# Reshaping an antibody interface on a DUF1508 protein

The starting design is an antibody Fv that sits across several strands and a loop of its target, a DUF1508 domain-containing protein from Bacillales. All structures and effects on binding described here are computed predictions, not laboratory measurements.

Target: MEGNIQVNGKHYQCECTYDGDSQYNVQVRNGKNVVANYKISAGSEGEVLESAQAHFAADVELGNVKG

Starting design: VH: EVQLVESGGGLVQPGGSLRLSCAASGFTLDNVWINWVRQAPGKGLEWVGEIRFLRGIVTTHYAESVKGRFTISRDDSKNSLYLQMNSLKTEDTAVYYCARVPIKYNGEYLYDADDAPWGQGTTVTVSS VL: DIVMTQTPLSLSVTPGQPASISCKSSQSLVDTDGDNNLNWVLQKPGQSPQRLIYEVSNRASGVPDRFSGSGSGTDFTLKISRVEAEDVGVYYCMQDYFYLTFGQGTKLEIK

Here is the predicted structure of the unmutated complex.
């Protein structure tokens, strides 16, 4: 599953793989560069994208990733 | 030596199916970005689709012209990728290449351009 | 989709003379690391494509130093300082920032 998220006016691709038991592996990328990985518990694909955006936005705010 | 070798090309009628293979040697298919590119007779290079494997996530993307008809998959036991081509059209006639492309993680390349070869190609002819 | 536009589409060059090929992208190829994701690929007659230049100006292994690349953002150039007979073929610019897209190709022939 693939979606888009936006942080600070920049667009990132989210690539999500279901890992069973309502768990998703999520990668956030800019072009060919993967900038973050998350493991997210969610009940649906829509929920996983919302959670990924929140996690990534926080990491950018804290300076944990190059956003 | 890092290599890719395509196979499985041939003559097929419109509406038929064909499966191409891309065998990798000198590297494993974890943490890679592999693309299929085709070249119609007398024409330039055209991107067909991609498969990416990175840190447990596998994704595929396709050119609009082949979306819904072509599928890329992996067989780790044979260190190979496949391009399944269904509902073939005469405009799918081409030489098909697989190519490894450098991928980054958190700003660092996982392999460089010298380890990112093109295959030798396999020819698909779609004709009545 | 990122559109790549090459000029000229054909070159006929006397051996020993320079050649220059232009490539323009429809959007910037600069990633968040500041890298320009522009490559040059050569397809010699009867052969598969081979990478010539990566990240604008870096020669792949075995590529002679008469080949050089320059540019940034959306404007890129491949130069051959002295064309030799072995340089004949079709030259493509290729972006690998977001998917892969190619220029139309420039056919280089010896006059």
């Amino acid at each position: 599953m693939e979606g888009n998220i936006q942080v600070n006016g920049k667009h990132y691709q989210c690539e999500c793989t279901y890992d069973g038991d309502s768990q998703y592996n999520v990668q956030v990328r800019n072009g060919k560069n993967v900038v973050a990985n998350y493991k997210i518990s969610a009940g649906s694909e829509g929920e996983v994208l919302e959670s990924a955006q929140a996690h990534f936005a926080a990491d950018v705010e804290l300076g944990n990733v190059k956003g | 030596e890092v290599q890719l070798v395509e196979s499985g090309g041939g003559l097929v009628q419109p509406g038929g199916s064909l499966r191409l293979s891309c065998a990798a040697s000198g590297f494993t298919l974890d943490n890679v970005w592999i693309n299929w590119v085709r070249q119609a007779p007398g024409k330039g290079l055209e991107w067909v689709g991609e498969i990416r494997f990175l840190r447990g996530i596998v994704t595929t993307h396709y050119a609009e012209s082949v979306k819904g008809r072509f599928t890329i998959s992996r067989d780790d036991s044979k260190n190979s990728l496949y391009l399944q081509m269904n509902s073939l059209k005469t405009e799918d006639t081409a030489v098909y290449y697989c190519a490894r492309v450098p991928i980054k993680y958190n700003g660092e390349y996982l392999y460089d351009a010298d380890d990112a070869p093109w295959g030798q190609g396999t020819t698909v002819t779609v004709s009545s | 989709d990122i559109v790549m536009t090459q000029t000229p589409l054909s070159l006929s060059v006397t051996p020993g003379q320079p050649a220059s090929i232009s490539c323009k992208s429809s959007q910037s190829l600069v990633d968040t690391d500041g890298d320009n994701n522009l490559n040059w690929v050569l397809q010699k007659p009867g052969q598969s494509p081979q990478r010539l230049i990566y990240e604008v100006s870096n020669r792949a292994s075995g590529v002679p130093d008469r080949f050089s690349g320059s540019g940034s953002g959306t404007d890129f150039t491949l130069k051959i300082s002295r064309v030799e007979a072995e340089d004949v073929g079709v030259y493509y610019c290729m972006q690998d920032y977001f998917y892969l897209t190619f220029g139309q190709g420039t056919k280089l022939e010896i006059k």

H: and L: mark the binder's heavy and light chains, each numbered sequentially. Target residues have no prefix.

The binder surrounds the loop residue K32 with a salt bridge from L:D96, hydrogen bonds from L:N37 and H:Y109, and the ring of H:W33. CDR-H3 pairs backbone to backbone with K32 and V34, while CDR-H2 covers N25, Q27 and R29. Each variant is made from the incumbent, the best design so far, and compared with it.

## H:I57Q and H:V58S

What follows from making two CDR-H2 side chains polar? The pair is predicted to be neutral, and the incumbent stays. H:I57 rests against N25 and Q27, whereas glutamine keeps only N25. Position H:58 merely grazes T17 with either residue.

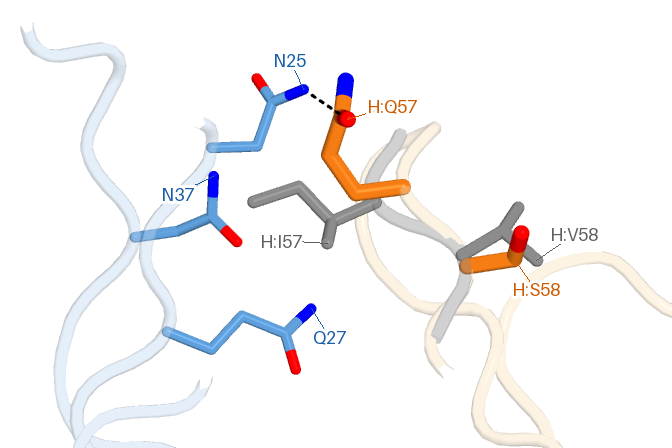
H:I57Q and H:V58S near N25, Q27 and N37, with old side chains in gray laid onto the new pose, new ones in orange and target residues in blue. The close-ups each come from a single predicted structure, whose polar contacts are dashed; a bond that most other predictions lack is treated as absent in the text.

## H:L54F and L:D33N

How do H:L54F and L:D33N fare together? The variant ranks worse and is dropped. In the incumbent, H:L54 lies against V34 and bonds to Q27 through its backbone, while L:D33 forms a salt bridge with K66. The variant cannot be placed reliably on the target, so crowding by the ring and loss of the charge pair are only possible explanations.

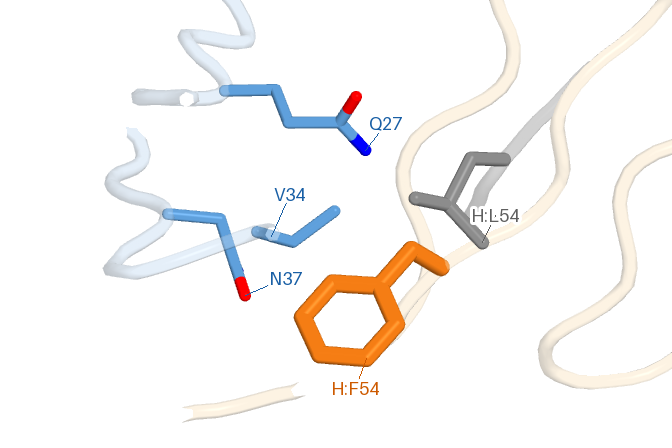
H:L54F with Q27, V34 and N37.

## L:N37D and L:F98W

What do an acid at L:37 and a larger ring at L:98 do? The modelled interaction gets stronger, and both changes are kept. L:N37 hydrogen bonds to K32, while the aspartate lies against that lysine and bonds to its backbone. L:F98 touches Q13, but tryptophan also reaches E2, E15 and R29. Charge complementarity and broader coverage may each help, though their shares cannot be separated.

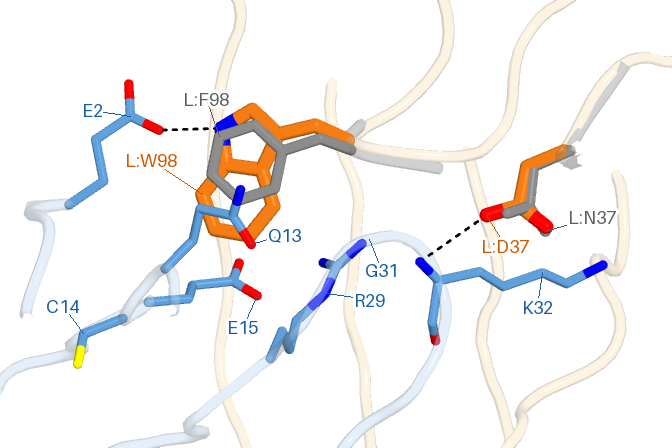
L:N37D and L:F98W with E2, Q13, E15, R29 and K32, the old binder overlaid on the new pose.

## L:T32D and L:W98F

What if L:T32D accompanies a return to phenylalanine at L:98? The variant scores level with the incumbent and is not adopted. Aspartate stays against N30, trading threonine's hydrogen bond to N33 for a backbone bond to N30. The smaller ring gives up E15. The effects may be small, or they may cancel.

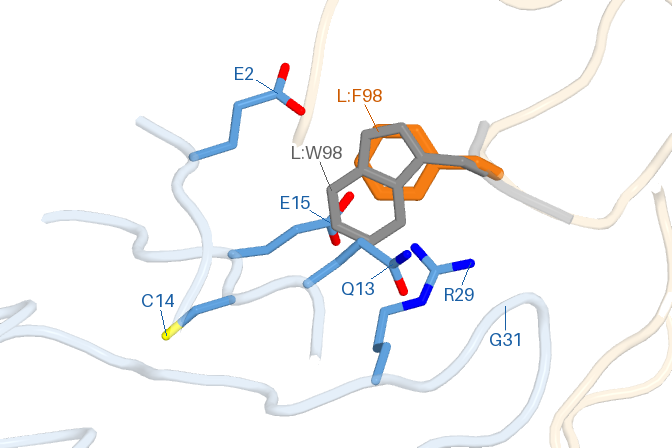
L:W98F with E2, Q13, E15 and R29.

## L:T32S and L:Y97F

Does trimming a methyl from L:T32 and a hydroxyl from L:Y97 matter? The pair is predicted to be beneficial and is carried forward. Serine keeps the contacts with N30 and N33 and also touches G67. Phenylalanine, like tyrosine, covers G31 and bonds through its backbone to R29 and K32. Such similar contacts leave the gain largely unexplained.

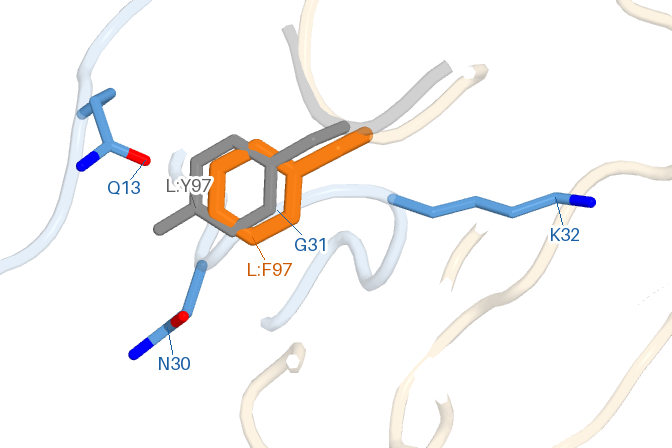
L:Y97F with N30, G31 and K32.

## H:R52L

What happens when leucine replaces H:R52? The variant is predicted to bind more tightly and becomes the incumbent. Arginine hydrogen bonds to Q27 but holds a positive charge close to R29. Leucine still lies against Q27 and bonds to it through the backbone. Relief of repulsion probably outweighs the contacts that H:W33 and H:Y109 lose at K32.

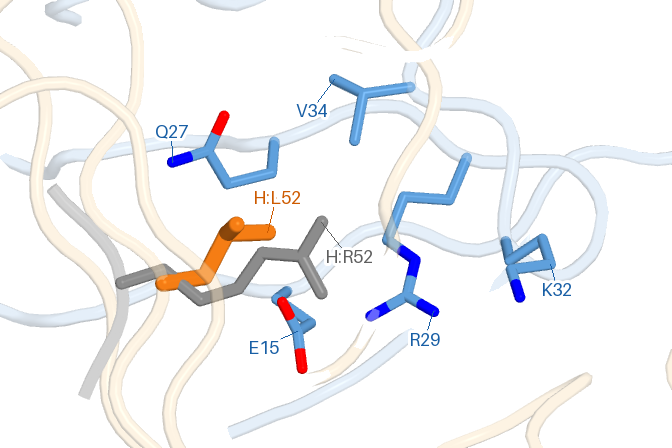
H:R52L with E15, Q27 and R29.

## H:I103L and L:S32T

How do the conservative changes H:I103L and L:S32T compare with the incumbent? They rank about the same, and neither is kept. H:I103 contacts K32 and V34, whereas leucine only brushes V34. Threonine retains N30 and N33 but lacks serine's backbone bond to N30. H:W33 returns to K32, perhaps compensating.

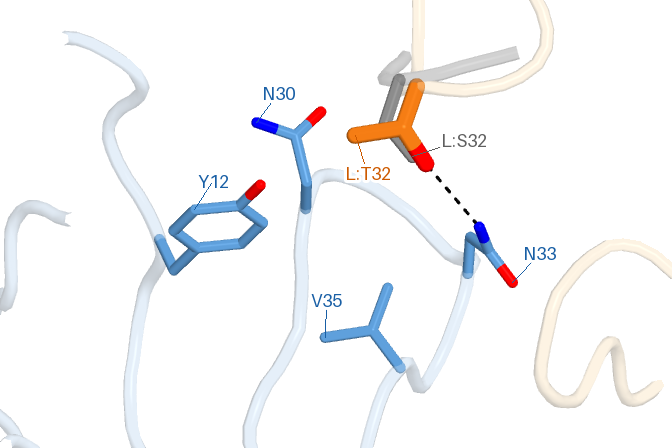
L:S32T with N30, N33 and V35.

## H:N106Q and L:S32W

What comes of larger side chains at H:106 and L:32? The variant scores above the incumbent and replaces it. Glutamine preserves asparagine's backbone pairing with V34 and contact with K66. Longer by one methylene, it also bonds to the backbones of V35 and K66 and lies against V35 and V65. Tryptophan loses serine's hydrogen bond to N33 but spreads over N30, N33, V35, K66 and G67. Both engage the target's C-terminal region, and either could account for the gain.

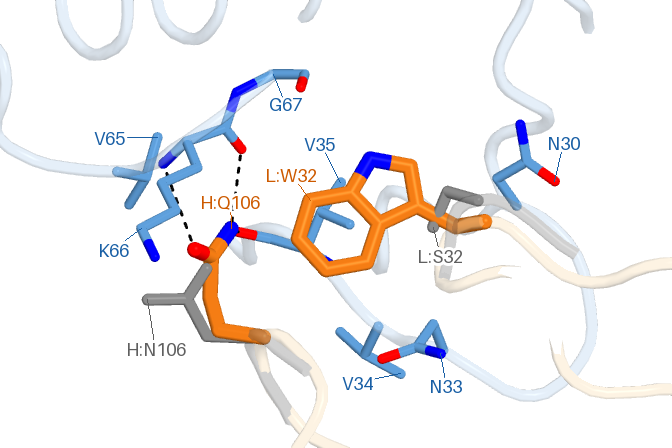
H:N106Q and L:S32W with N33, V35, V65, K66 and G67.

## L:D37Y and L:D96S

What is the effect of exchanging two light-chain aspartates for tyrosine and serine? The variant ranks far worse and is discarded. L:Y37 still touches K32 but no longer bonds to its backbone, and L:S96 offers a hydrogen bond in place of the salt bridge. An enclosed lysine probably needs negative charge nearby, although tyrosine's bulk may also contribute.

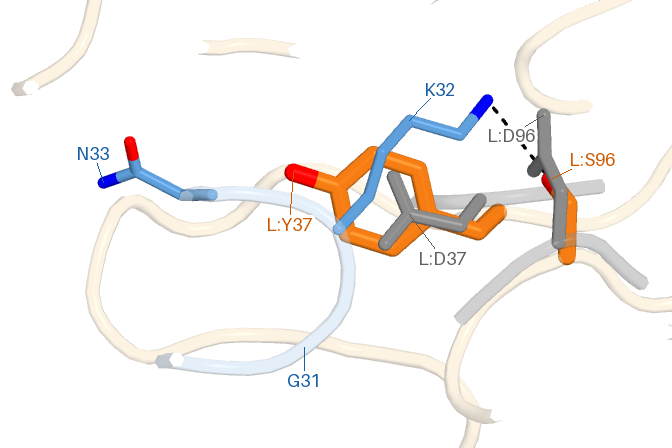
L:D37Y and L:D96S with G31, K32 and N33.

## H:R55K and L:Y99G

Where do H:R55K and L:Y99G leave the design? It is predicted to bind more weakly, so the incumbent stands. Either basic residue at H:55 only skims N37. L:Y99, however, lies against E2 and hydrogen bonds to it, while glycine makes no lasting contact. That loss is the likelier cause, though it is not tested alone.

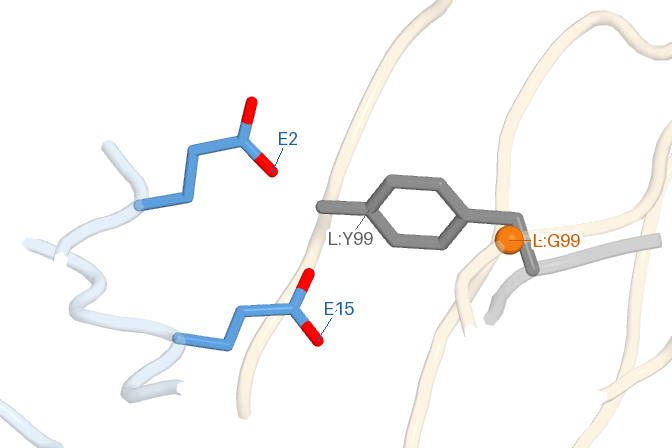
L:Y99G with E2 and E15.

## H:Q106F

How does phenylalanine compare with glutamine at H:106? The change is predicted to be strongly deleterious and is rejected. The ring still meets V35 and V65, and the backbone still pairs with V34, but the hydrogen bonds to V35 and K66 disappear. This patch appears to need a polar partner for its backbone, despite its valines.

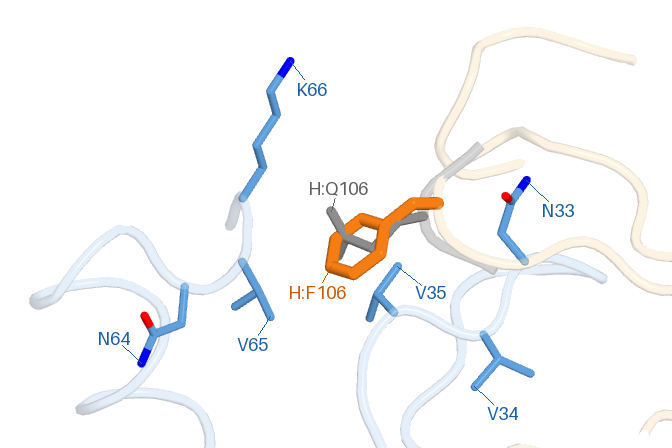
H:Q106F with V34, V35, V65 and K66.

## H:E50R

What does reversing the charge at H:50 do? The modelled interaction gets much weaker, and glutamate stays. H:E50 sits near the like-charged E15, and arginine turns that into a salt bridge. However, it also brings positive charge beside R29, and H:P102 and H:I103 lose their hold on K32. Repulsion and added bulk may together unsettle CDR-H3.

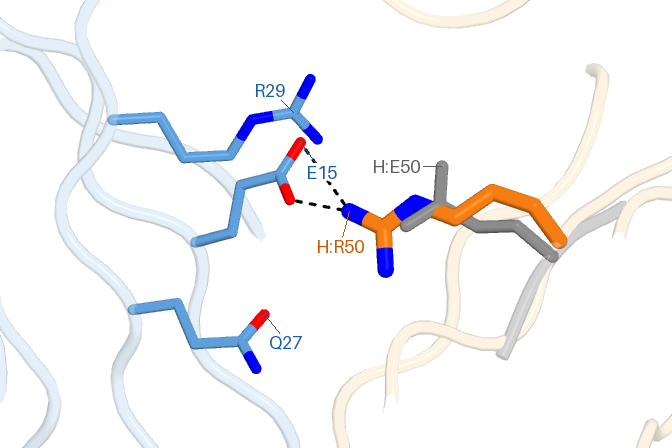
H:E50R with E15, Q27 and R29.

## H:Q106G and L:D37N

What if H:106 becomes glycine while L:37 returns to asparagine? The variant scores far below the incumbent and is set aside. Glycine keeps the pairing with V34 but has no side chain to reach V35, V65 or K66. Asparagine still touches and hydrogen bonds to K32, though without a charge. Either loss could matter.

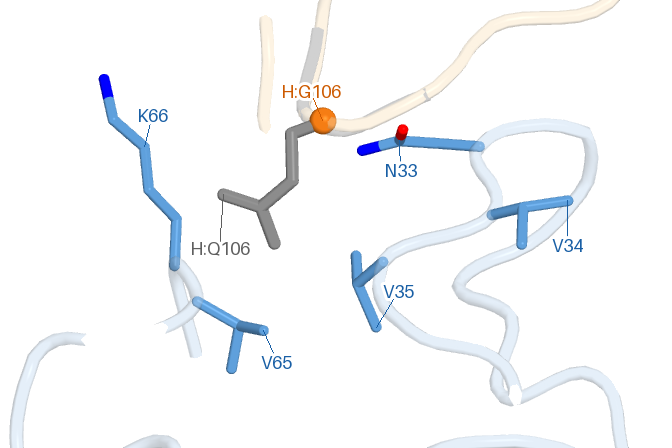
H:Q106G with V34, V35, V65 and K66.

## H:Y105I

How does isoleucine fare in place of H:Y105? The variant ranks far worse, so tyrosine remains. Its ring rests on V34, which isoleucine scarcely reaches, and H:P102 and H:I103 again lose contacts with K32. The flat ring may both cover V34 and brace CDR-H3.

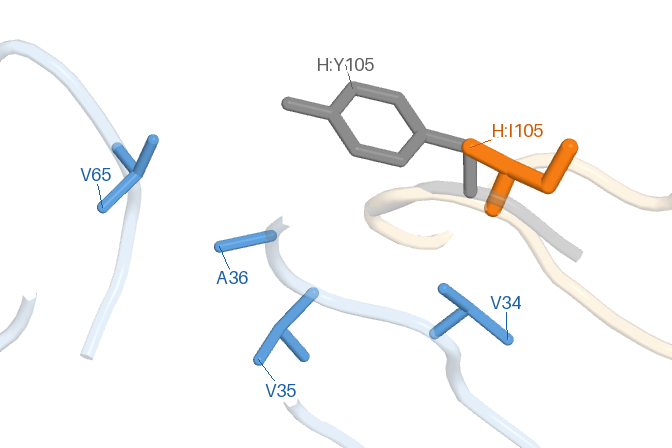
H:Y105I with V34, V35 and A36.

## L:F97Y

What does restoring the hydroxyl at L:97 do? It is predicted to be neutral, and phenylalanine is retained. Both residues cover G31 and make the same backbone bonds to R29 and K32, so the hydroxyl seems unimportant here.

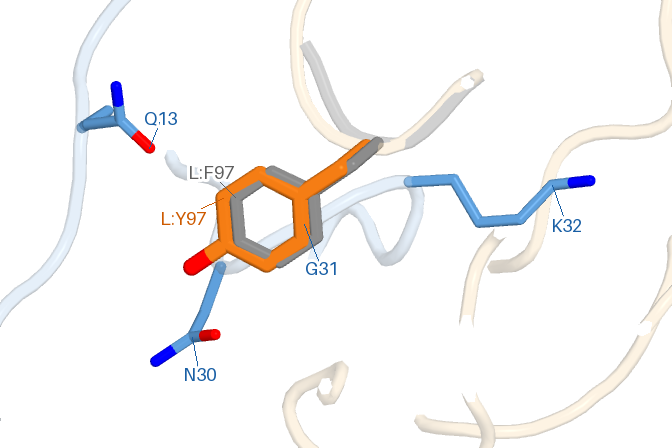
L:F97Y with N30, G31 and K32.

## The resulting design

The best design carries H:R52L, H:N106Q, L:T32W, L:N37D, L:Y97F and L:F98W. It ranks far better than the start, and its interface is predicted with confidence.

Final design: VH: EVQLVESGGGLVQPGGSLRLSCAASGFTLDNVWINWVRQAPGKGLEWVGEILFLRGIVTTHYAESVKGRFTISRDDSKNSLYLQMNSLKTEDTAVYYCARVPIKYQGEYLYDADDAPWGQGTTVTVSS VL: DIVMTQTPLSLSVTPGQPASISCKSSQSLVDWDGDNDLNWVLQKPGQSPQRLIYEVSNRASGVPDRFSGSGSGTDFTLKISRVEAEDVGVYYCMQDFWYLTFGQGTKLEIK

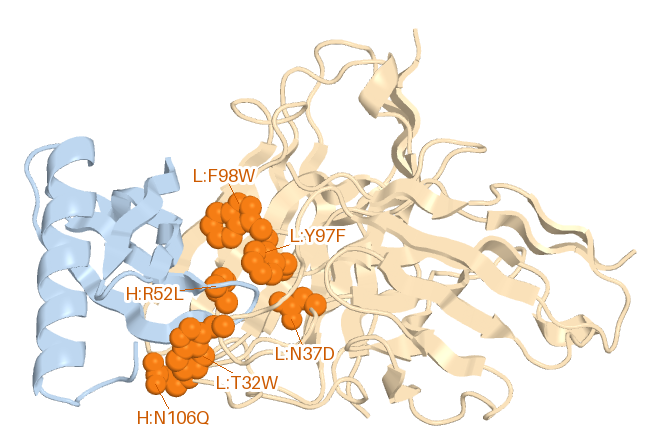
The final complex, with the target in pale blue, the binder in pale orange and side chains that differ from the start as orange spheres.

## What this target wants

The predictions favor enclosing K32 with acids at L:37 and L:96, while CDR-H3 pairs with the backbone of K32 and V34. Single changes give the clearest guidance: an aromatic ring at H:105 over V34, a long hydrogen-bonding side chain at H:106 for the backbones of V35 and K66, and an uncharged residue such as leucine at H:52.

Paired changes suggest, less firmly, tryptophan at L:32 to reach the C-terminus and tyrosine at L:99 to meet E2. Phenylalanine or tyrosine serves at L:97. Tryptophan at L:98 covers more of the target than phenylalanine, but its own benefit is not established.

The predictions disfavor arginine near R29 at H:50 or H:52, even when it offers a salt bridge to E15. They also argue against removing both acids beside K32, replacing the H:105 ring with a branched side chain, or giving up the hydrogen bonds of H:106 for hydrophobic bulk.